Biochemist: We start with a 68-residue minibinder against an anaphase-promoting complex subunit 4-like WD40 domain-containing protein from Plectus sambesii. How does it sit?

Target sequence: MSVVAGLATERHAPWEVSHALWNPRMDLLALASVDGQVALERALVSVWKKTWQVALADQESASGRGANKSVEALAWSPDGRVLAVGTADGFVFLLDTETGEVRHSFRTNN

Starting binder: MKKPPGPNYVVSHVGDILALIDKKSNTIYIYKAELIGNVLVFRDKKGEVVARFKKKDGKEDIEYIKVQ

Predicted starting complex, target first:
């Protein structure tokens, strides 16, 4: 029984959050918006710190040029090193946990 | 038996930590649970229960109390 239970922190969100998913290995919370913003925040202790934020619509790949980058799904790799982000226009982005860089992206339906 | 949060909330939990996002107020709340028996109890600063997470023989039951 280390710390008294209860509300640990309260923060204003950077934008309207549509999805959130804790990393399976670390005290990192992924946040996503309907307009294609994705952020990773360290959020467990008294210090809240943004690790990175990206806008999927700003990516220069063919994946970034789709019409609708509304985020519809988040999933972590089991080792916590990759965040998968699915967008309404049928793309998946694989983001590096440490940097937020797109490691890979692809369309799920031809 | 799961009791999902209402449509104005986004939630994610891992272990004894709960993230609850209120979409109306655009506020992120992080809660740490107290373990009472086999139930993780999430309380606000006033001591009122926000949610409970209970494991029963390989089943997970989460009851969201203040976010319906």
């Amino acid at each position: 029984m280390s710390v008294v239970a209860g509300l640990a922190t309260e923060r204003h969100a950077p934008w309207e959050v549509s999805h959130a998913l804790w990393n399976p290995r670390m005290d990192l919370l992924a946040l996503a918006s309907v307009d294609g913003q994705v952020a990773l925040e360290r959020a467990l202790v008294s210090v809240w710190k943004k690790t990175w934020q990206v806008a999927l619509a700003d990516q220069e790949s063919a994946s970034g040029r789709g019409a609708n980058k509304s985020v519809e799904a988040l999933a972590w790799s089991p080792d916590g090193r990759v965040l998968a982000v699915g967008t309404a226009d049928g793309f998946v982005f694989l983001l590096d946990t440490e940097t937020g860089e797109v490691r890979h992206s692809f369309r799920t339906n031809n | 038996m799961k009791k999902p949060p209402g449509p104005n909330y986004v939630v994610s939990h891992v272990g004894d930590i709960l993230a609850l996002i209120d979409k109306k107020s655009n506020t992120i709340y992080i809660y740490k649970a107290e373990l009472i028996g086999n139930v993780l109890v999430f309380r606000d600063k006033k001591g009122e229960v926000v949610a409970r997470f209970k494991k029963k023989d390989g089943k997970e039951d989460i009851e969201y109390i203040k976010v319906q």

Structural biologist: Binder strand 3 pairs backbone to backbone with the target between G6 and A13, while strands 1 and 2 lay side chains against target V17 to W22. All structures and outcomes here are model predictions, not experimental results.

Biochemist: The first round is L18→A + E34→S. Binder L18 grazes target W22, and E34 rests on target A5. What happens?

Structural biologist: The pair is predicted to be strongly deleterious. The alanine still grazes W22, but the serine has no steady partner. Losing the A5 contact may matter, as may lost leucine bulk within the binder.

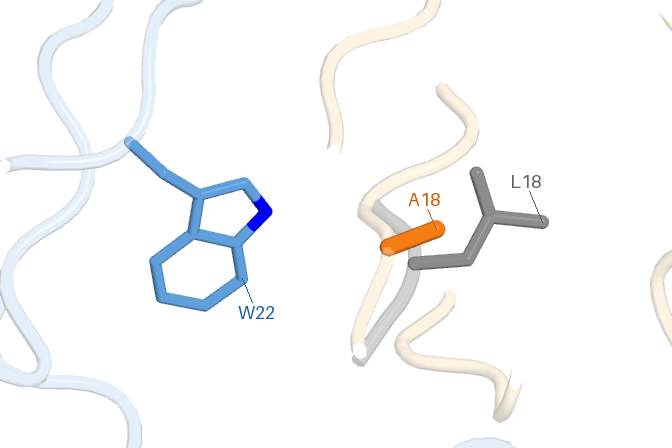
L18→A beside target W22, with the old side chain gray, the new one orange and target residues blue. The close-ups each come from a single predicted structure, whose polar contacts are dashed; the discussion ignores those that don't recur across predictions.

Biochemist: What about A19→F + Y31→H? The alanine sits against target W22 and L29, the tyrosine against target L7.

Structural biologist: The modelled interaction gets much weaker, with no reliable placement of the binder. Phenylalanine may crowd a space suited to a methyl group, or histidine may cover L7 poorly.

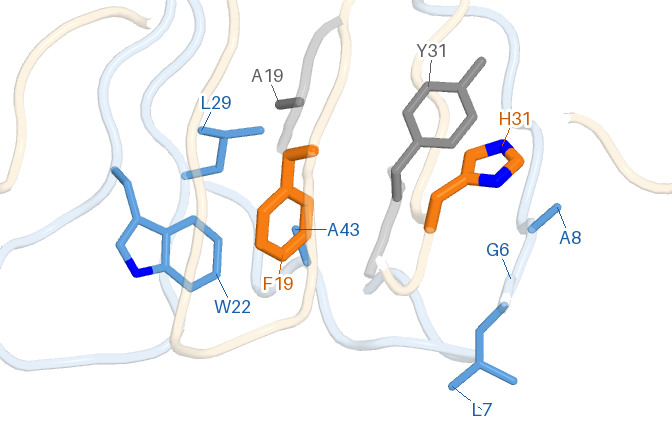
A19→F + Y31→H with target L7, W22 and L29.

Biochemist: And T27→I, where the threonine leans on target E10?

Structural biologist: That is predicted to be neutral. Isoleucine only brushes target E10 and R11, while binder S12 gains packing on target W22. Extra hydrophobicity seems to offer little beside charged neighbours. The working design stays unchanged.

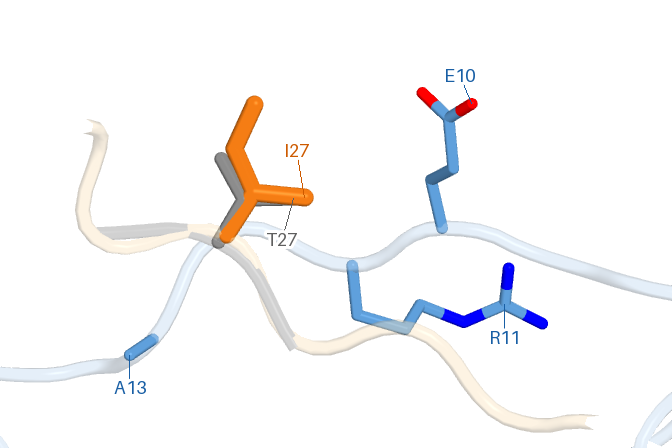
T27→I near target E10, R11 and A13.

Biochemist: Binder I30 makes backbone hydrogen bonds with target A8 and T9 and packs against T9, W22 and W48. How does I30→W fare?

Structural biologist: It is inferior by the score. Tryptophan also reaches target A43 and L44, binder S12 meets target A20, and binder K45 forms a salt bridge with target E10. However, the backbone bond to A8 disappears, so the ring may gain its contacts by disturbing the strand pairing.

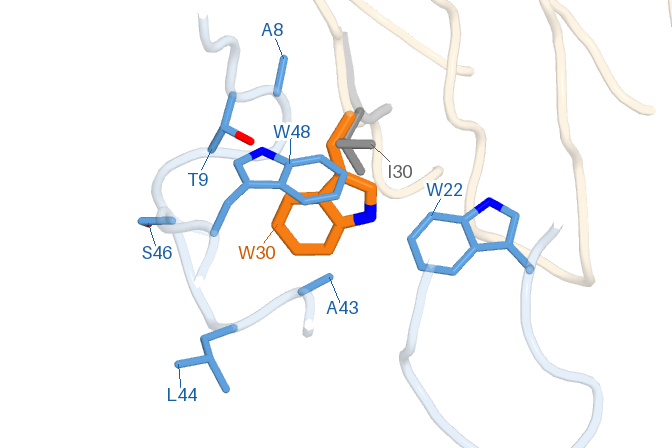
I30→W among target A8, T9, W22, A43, L44 and W48.

Biochemist: Next is N26→G + Y31→F. Binder N26 hydrogen-bonds to target H12, A13 and W15, and Y31 covers target L7.

Structural biologist: These are predicted to destabilize the complex greatly, leaving its arrangement uncertain. Glycine removes an amide that bonds to the target backbone, whereas phenylalanine keeps the ring and drops a hydroxyl. This round cannot separate their effects.

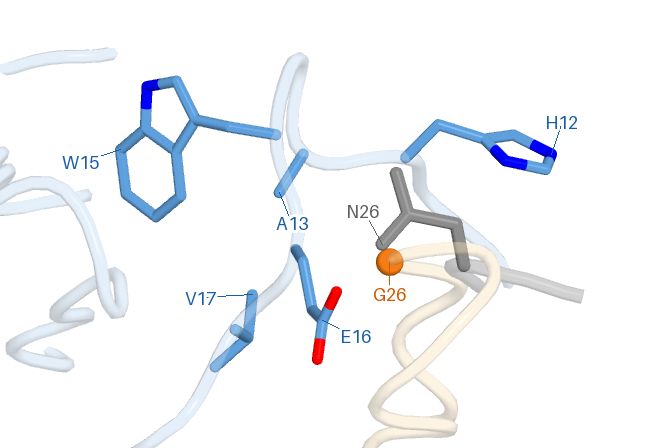
N26→G near target H12, A13 and W15.

Biochemist: How about Y29→L + A33→L? The tyrosine lies against target L7 and E10, and the alanine just reaches target A5.

Structural biologist: This variant is predicted to bind far more weakly, and no dependable binding mode emerges. Leucine may fail to replace the broad aromatic face at 29, or be too bulky for the loop at 33.

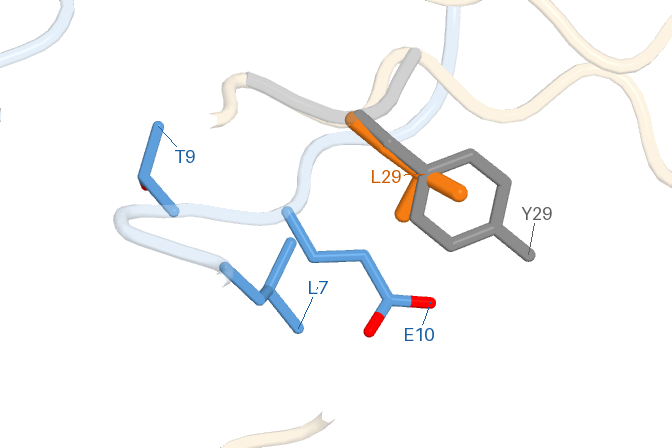
Y29→L beside target L7, T9 and E10.

Biochemist: Binder S12 hydrogen-bonds to target W22 through both backbone and side chain. What does S12→Y do?

Structural biologist: It is predicted to be highly deleterious, and the model cannot settle on a pose. Tyrosine's hydroxyl is probably too far out to reach the target backbone as serine's does.

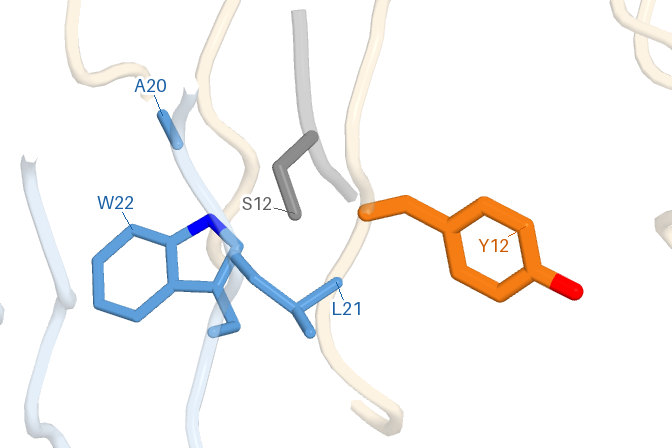
S12→Y laid onto the earlier design's pose, with target A20, L21 and W22.

Biochemist: Then V14→Y + A33→W, where the valine touches target W22 and the alanine skims target A5?

Structural biologist: The pair is far inferior by the score, with no trustworthy docking. Either ring could cause crowding. Both pairs that enlarge binder A33 fare badly, though neither isolates it.

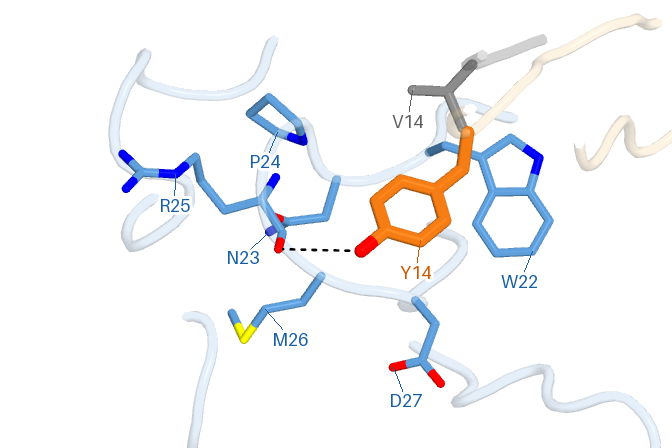
V14→Y near target W22, N23, P24 and D27.

Biochemist: What about N26→G alone, at the asparagine bonded to target H12, A13 and W15?

Structural biologist: The modelled interaction again becomes much weaker, and the pose unreliable. This replacement suffices without Y31→F, whose own effect remains unknown. The missing amide and glycine's flexibility could both loosen this end of the paired strand.

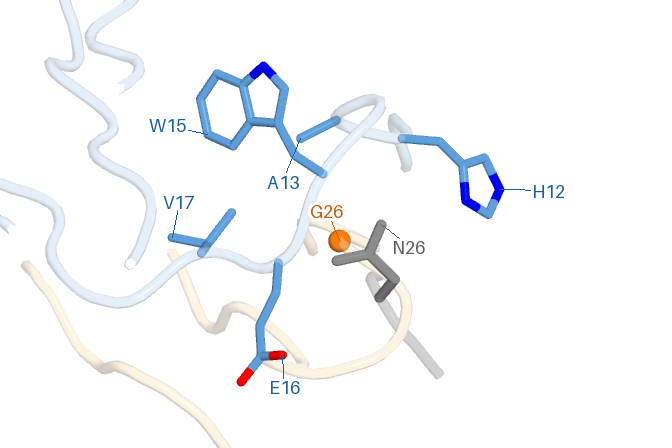
N26→G with target H12, A13, W15 and V17.

Biochemist: And S12→F, at the serine bonded to target W22?

Structural biologist: It is predicted to destabilize the complex severely, with no convincing placement. Phenylalanine adds bulk and has no side-chain group for serine's hydrogen bond. Either could be responsible.

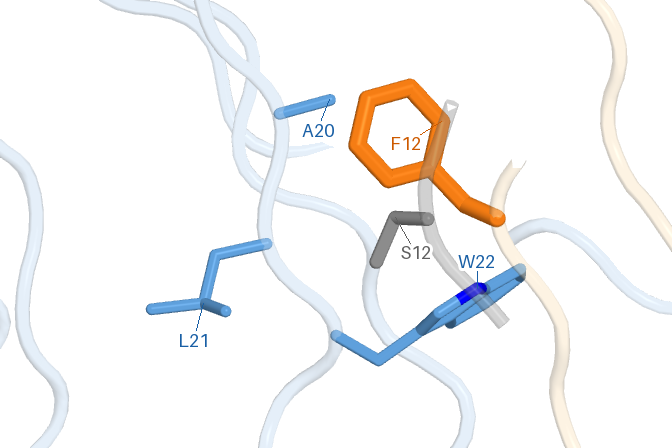
S12→F beside target A20, L21 and W22.

Biochemist: What if that same serine next to target W22 shrinks, with S12→G?

Structural biologist: That too is predicted to bind far more weakly, without a settled pose. Bulk alone therefore cannot explain this position. All three replacements lose a short hydroxyl side chain, suggesting that its bond to the W22 backbone matters.

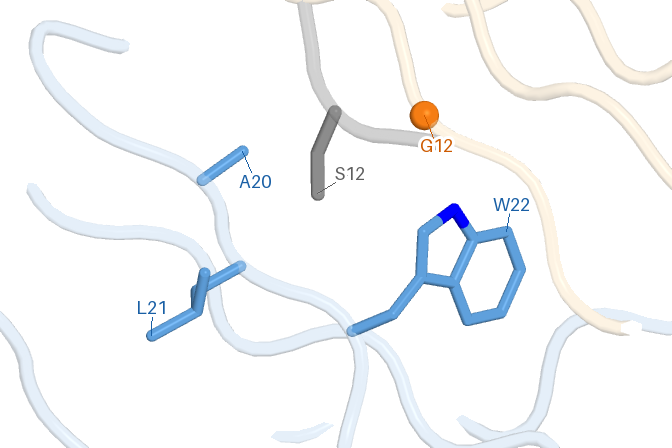
S12→G beside target A20, L21 and W22.

Biochemist: Now V14→R + K32→V. Binder V14 packs against target W22, and K32 pairs through its backbone with target G6.

Structural biologist: The pair is predicted to be beneficial and becomes the working design. Arginine keeps W22, adds packing on target P24, hydrogen-bonds to the backbones of target N23 and M26, and forms a salt bridge with target D27. Valine keeps the G6 bond and adds packing on target V3 and A5. Binder S12 also packs against W22. A long cation plausibly suits the acidic loop, and a strand-favoring valine the nonpolar patch, but neither can take sole credit.

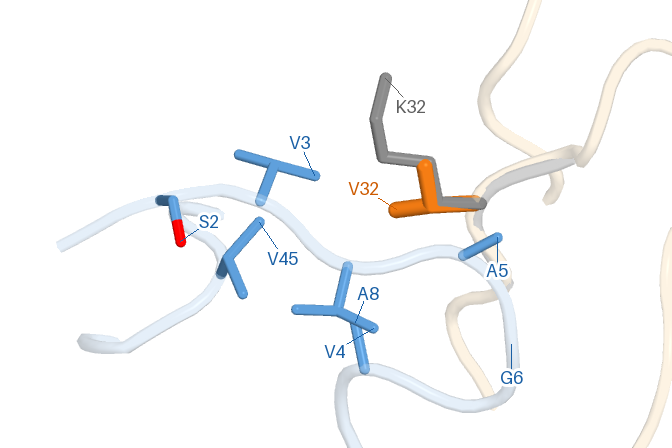
K32→V with target V3, A5 and G6.

Biochemist: From there, what about R14→E + L18→I? The arginine engages the target from W22 to D27, and the leucine grazes W22.

Structural biologist: The modelled interaction gets drastically weaker, and the binder's position is unresolved. Glutamate would face target D27 with a like charge and cannot donate arginine's hydrogen bonds. That is a likely cause, although the isoleucine may contribute.

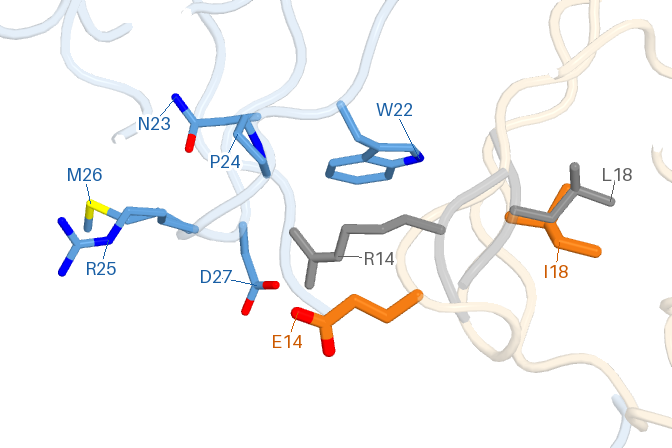
R14→E + L18→I with target W22, N23, P24, M26 and D27.

Biochemist: Binder I28 pairs its backbone with target R11 and packs against target A13 and W48. How does I28→P do?

Structural biologist: It is predicted to be severely deleterious, yielding no credible pose. Proline lacks a backbone NH and fits strands poorly, so it probably breaks the pairing.

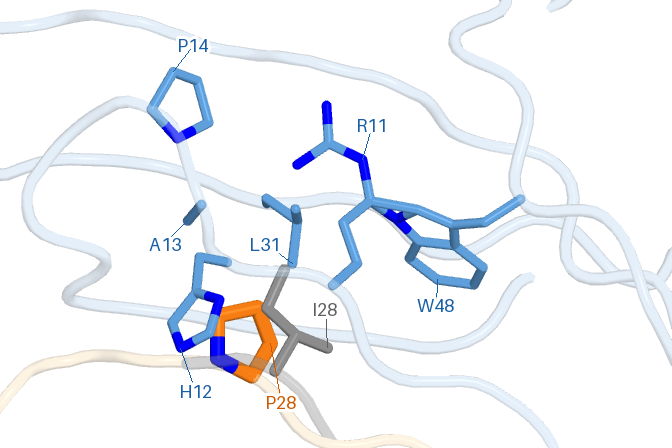
I28→P near target R11, A13 and W48.

Biochemist: And V10→I + G15→D? The valine contacts target V17 through A20, while the loop glycine has no steady partner.

Structural biologist: Together they are predicted to be neutral, so neither is kept. Isoleucine touches the same residues, and aspartate finds no lasting contact. The interface apparently accommodates both without gaining anything.

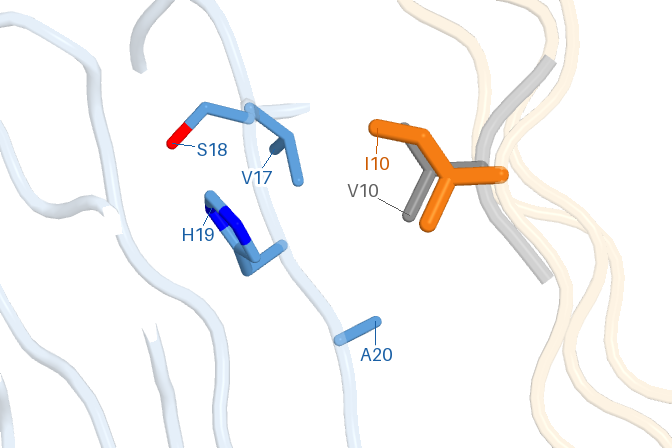
V10→I against target V17, S18, H19 and A20.

Biochemist: What of N26→F + I28→D? Binder N26 now hydrogen-bonds to target A13, and I28 pairs with target R11 and packs against A13 and W48.

Structural biologist: They are predicted to destabilize the complex greatly, and no pose is dependable. Phenylalanine removes the amide, as glycine does, while aspartate brings charge to a nonpolar contact. Either could be enough.

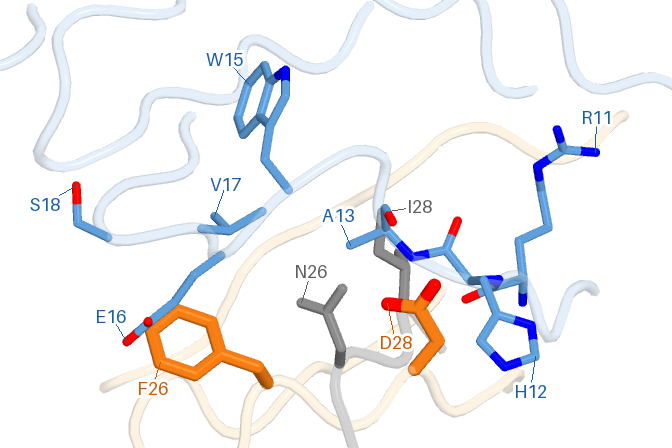
N26→F + I28→D laid onto the earlier design's pose, with target R11, A13 and W15.

Biochemist: Next comes H13→A + I21→S. The histidine lightly touches target W22, and the isoleucine rests on target V17.

Structural biologist: This variant is predicted to bind more weakly. Both contacts persist, but binder S12 loses its packing on target W22, and binder V32 its packing on target A5. The smaller side chains may support the interface less well, with serine a poor match for nonpolar V17.

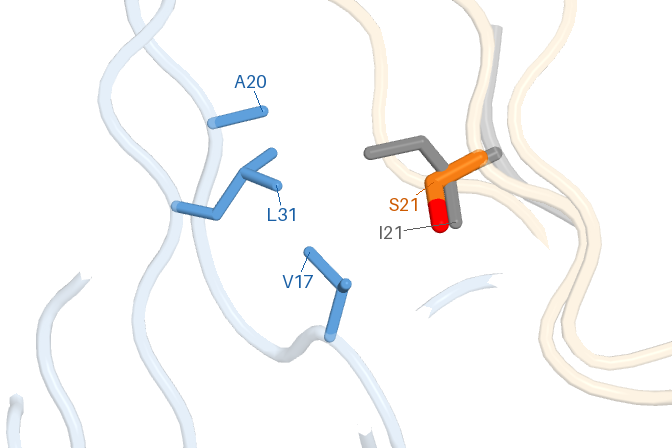
I21→S near target V17, A20 and L31.

Biochemist: How about S12→M + I30→M? The serine bonds to target W22 and packs against it and L21. The isoleucine pairs with target A8 and T9 and packs against T9, W22 and W48.

Structural biologist: They are far inferior by the score, with the binding mode left uncertain. Losing the serine hydroxyl again could explain it, so methionine at 30 cannot be judged separately.

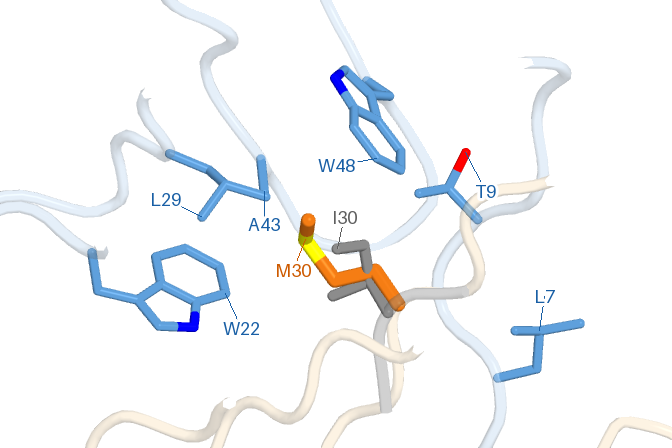
I30→M with target T9, W22 and W48.

Biochemist: And F53→L, in binder strand 6, where the phenylalanine has no steady contact with the target?

Structural biologist: It is predicted to stabilize the complex and joins the working design. Leucine makes no steady target contact either, and binder S12 loses its packing on target W22 while keeping the hydrogen bonds. The contacts do not explain the gain, which might arise within the binder's own fold.

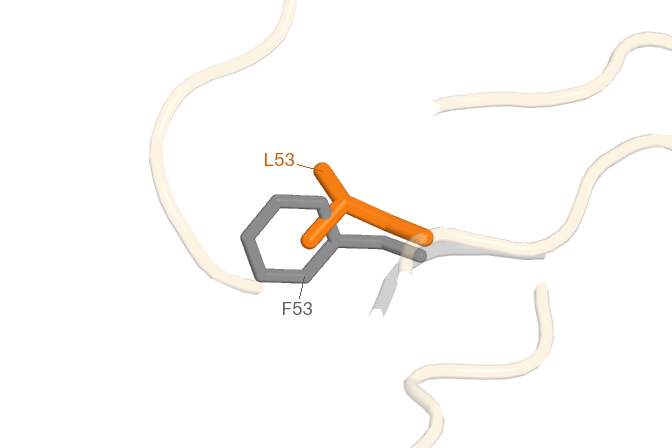
F53→L, with no target residue close enough to be drawn.

Biochemist: Which design comes out best overall?

Structural biologist: The one carrying V14→R + K32→V + F53→L. It is far superior to the start by the score, and its interface is predicted with confidence.

Final binder: MKKPPGPNYVVSHRGDILALIDKKSNTIYIYVAELIGNVLVFRDKKGEVVARLKKKDGKEDIEYIKVQ

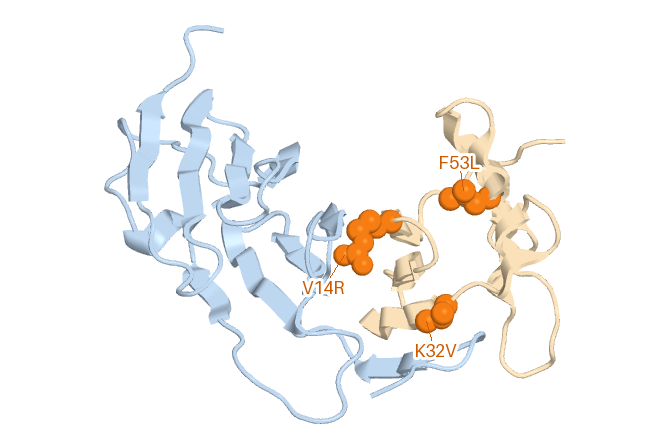
The whole final complex, target pale blue and binder pale orange, with side chains that differ from the start as orange spheres.

Biochemist: So what does this target want from a binder?

Structural biologist: The predictions favor an unbroken strand, binder 26 to 32, paired with target G6 to A13. It carries asparagine at 26, isoleucines at 28 and 30, and tyrosines at 29 and 31 over target L7, although the tyrosines are only ever replaced alongside something else. Around target W22, they favor serine at binder 12 for hydrogen bonding, with nonpolar I17 and small A19 alongside. Binder 10 and 21 supply aliphatic packing near target V17.

They also favor arginine at binder 14, reaching target D27, together with valine at 32 against target V3 and A5, and leucine at 53 away from the interface. They argue against losing the serine at 12, glycine at 26, proline at 28 and tryptophan at 30. Less certainly, because the evidence comes from paired replacements, they disfavor negative charge at 14 or 28 and extra bulk at 19 or 33.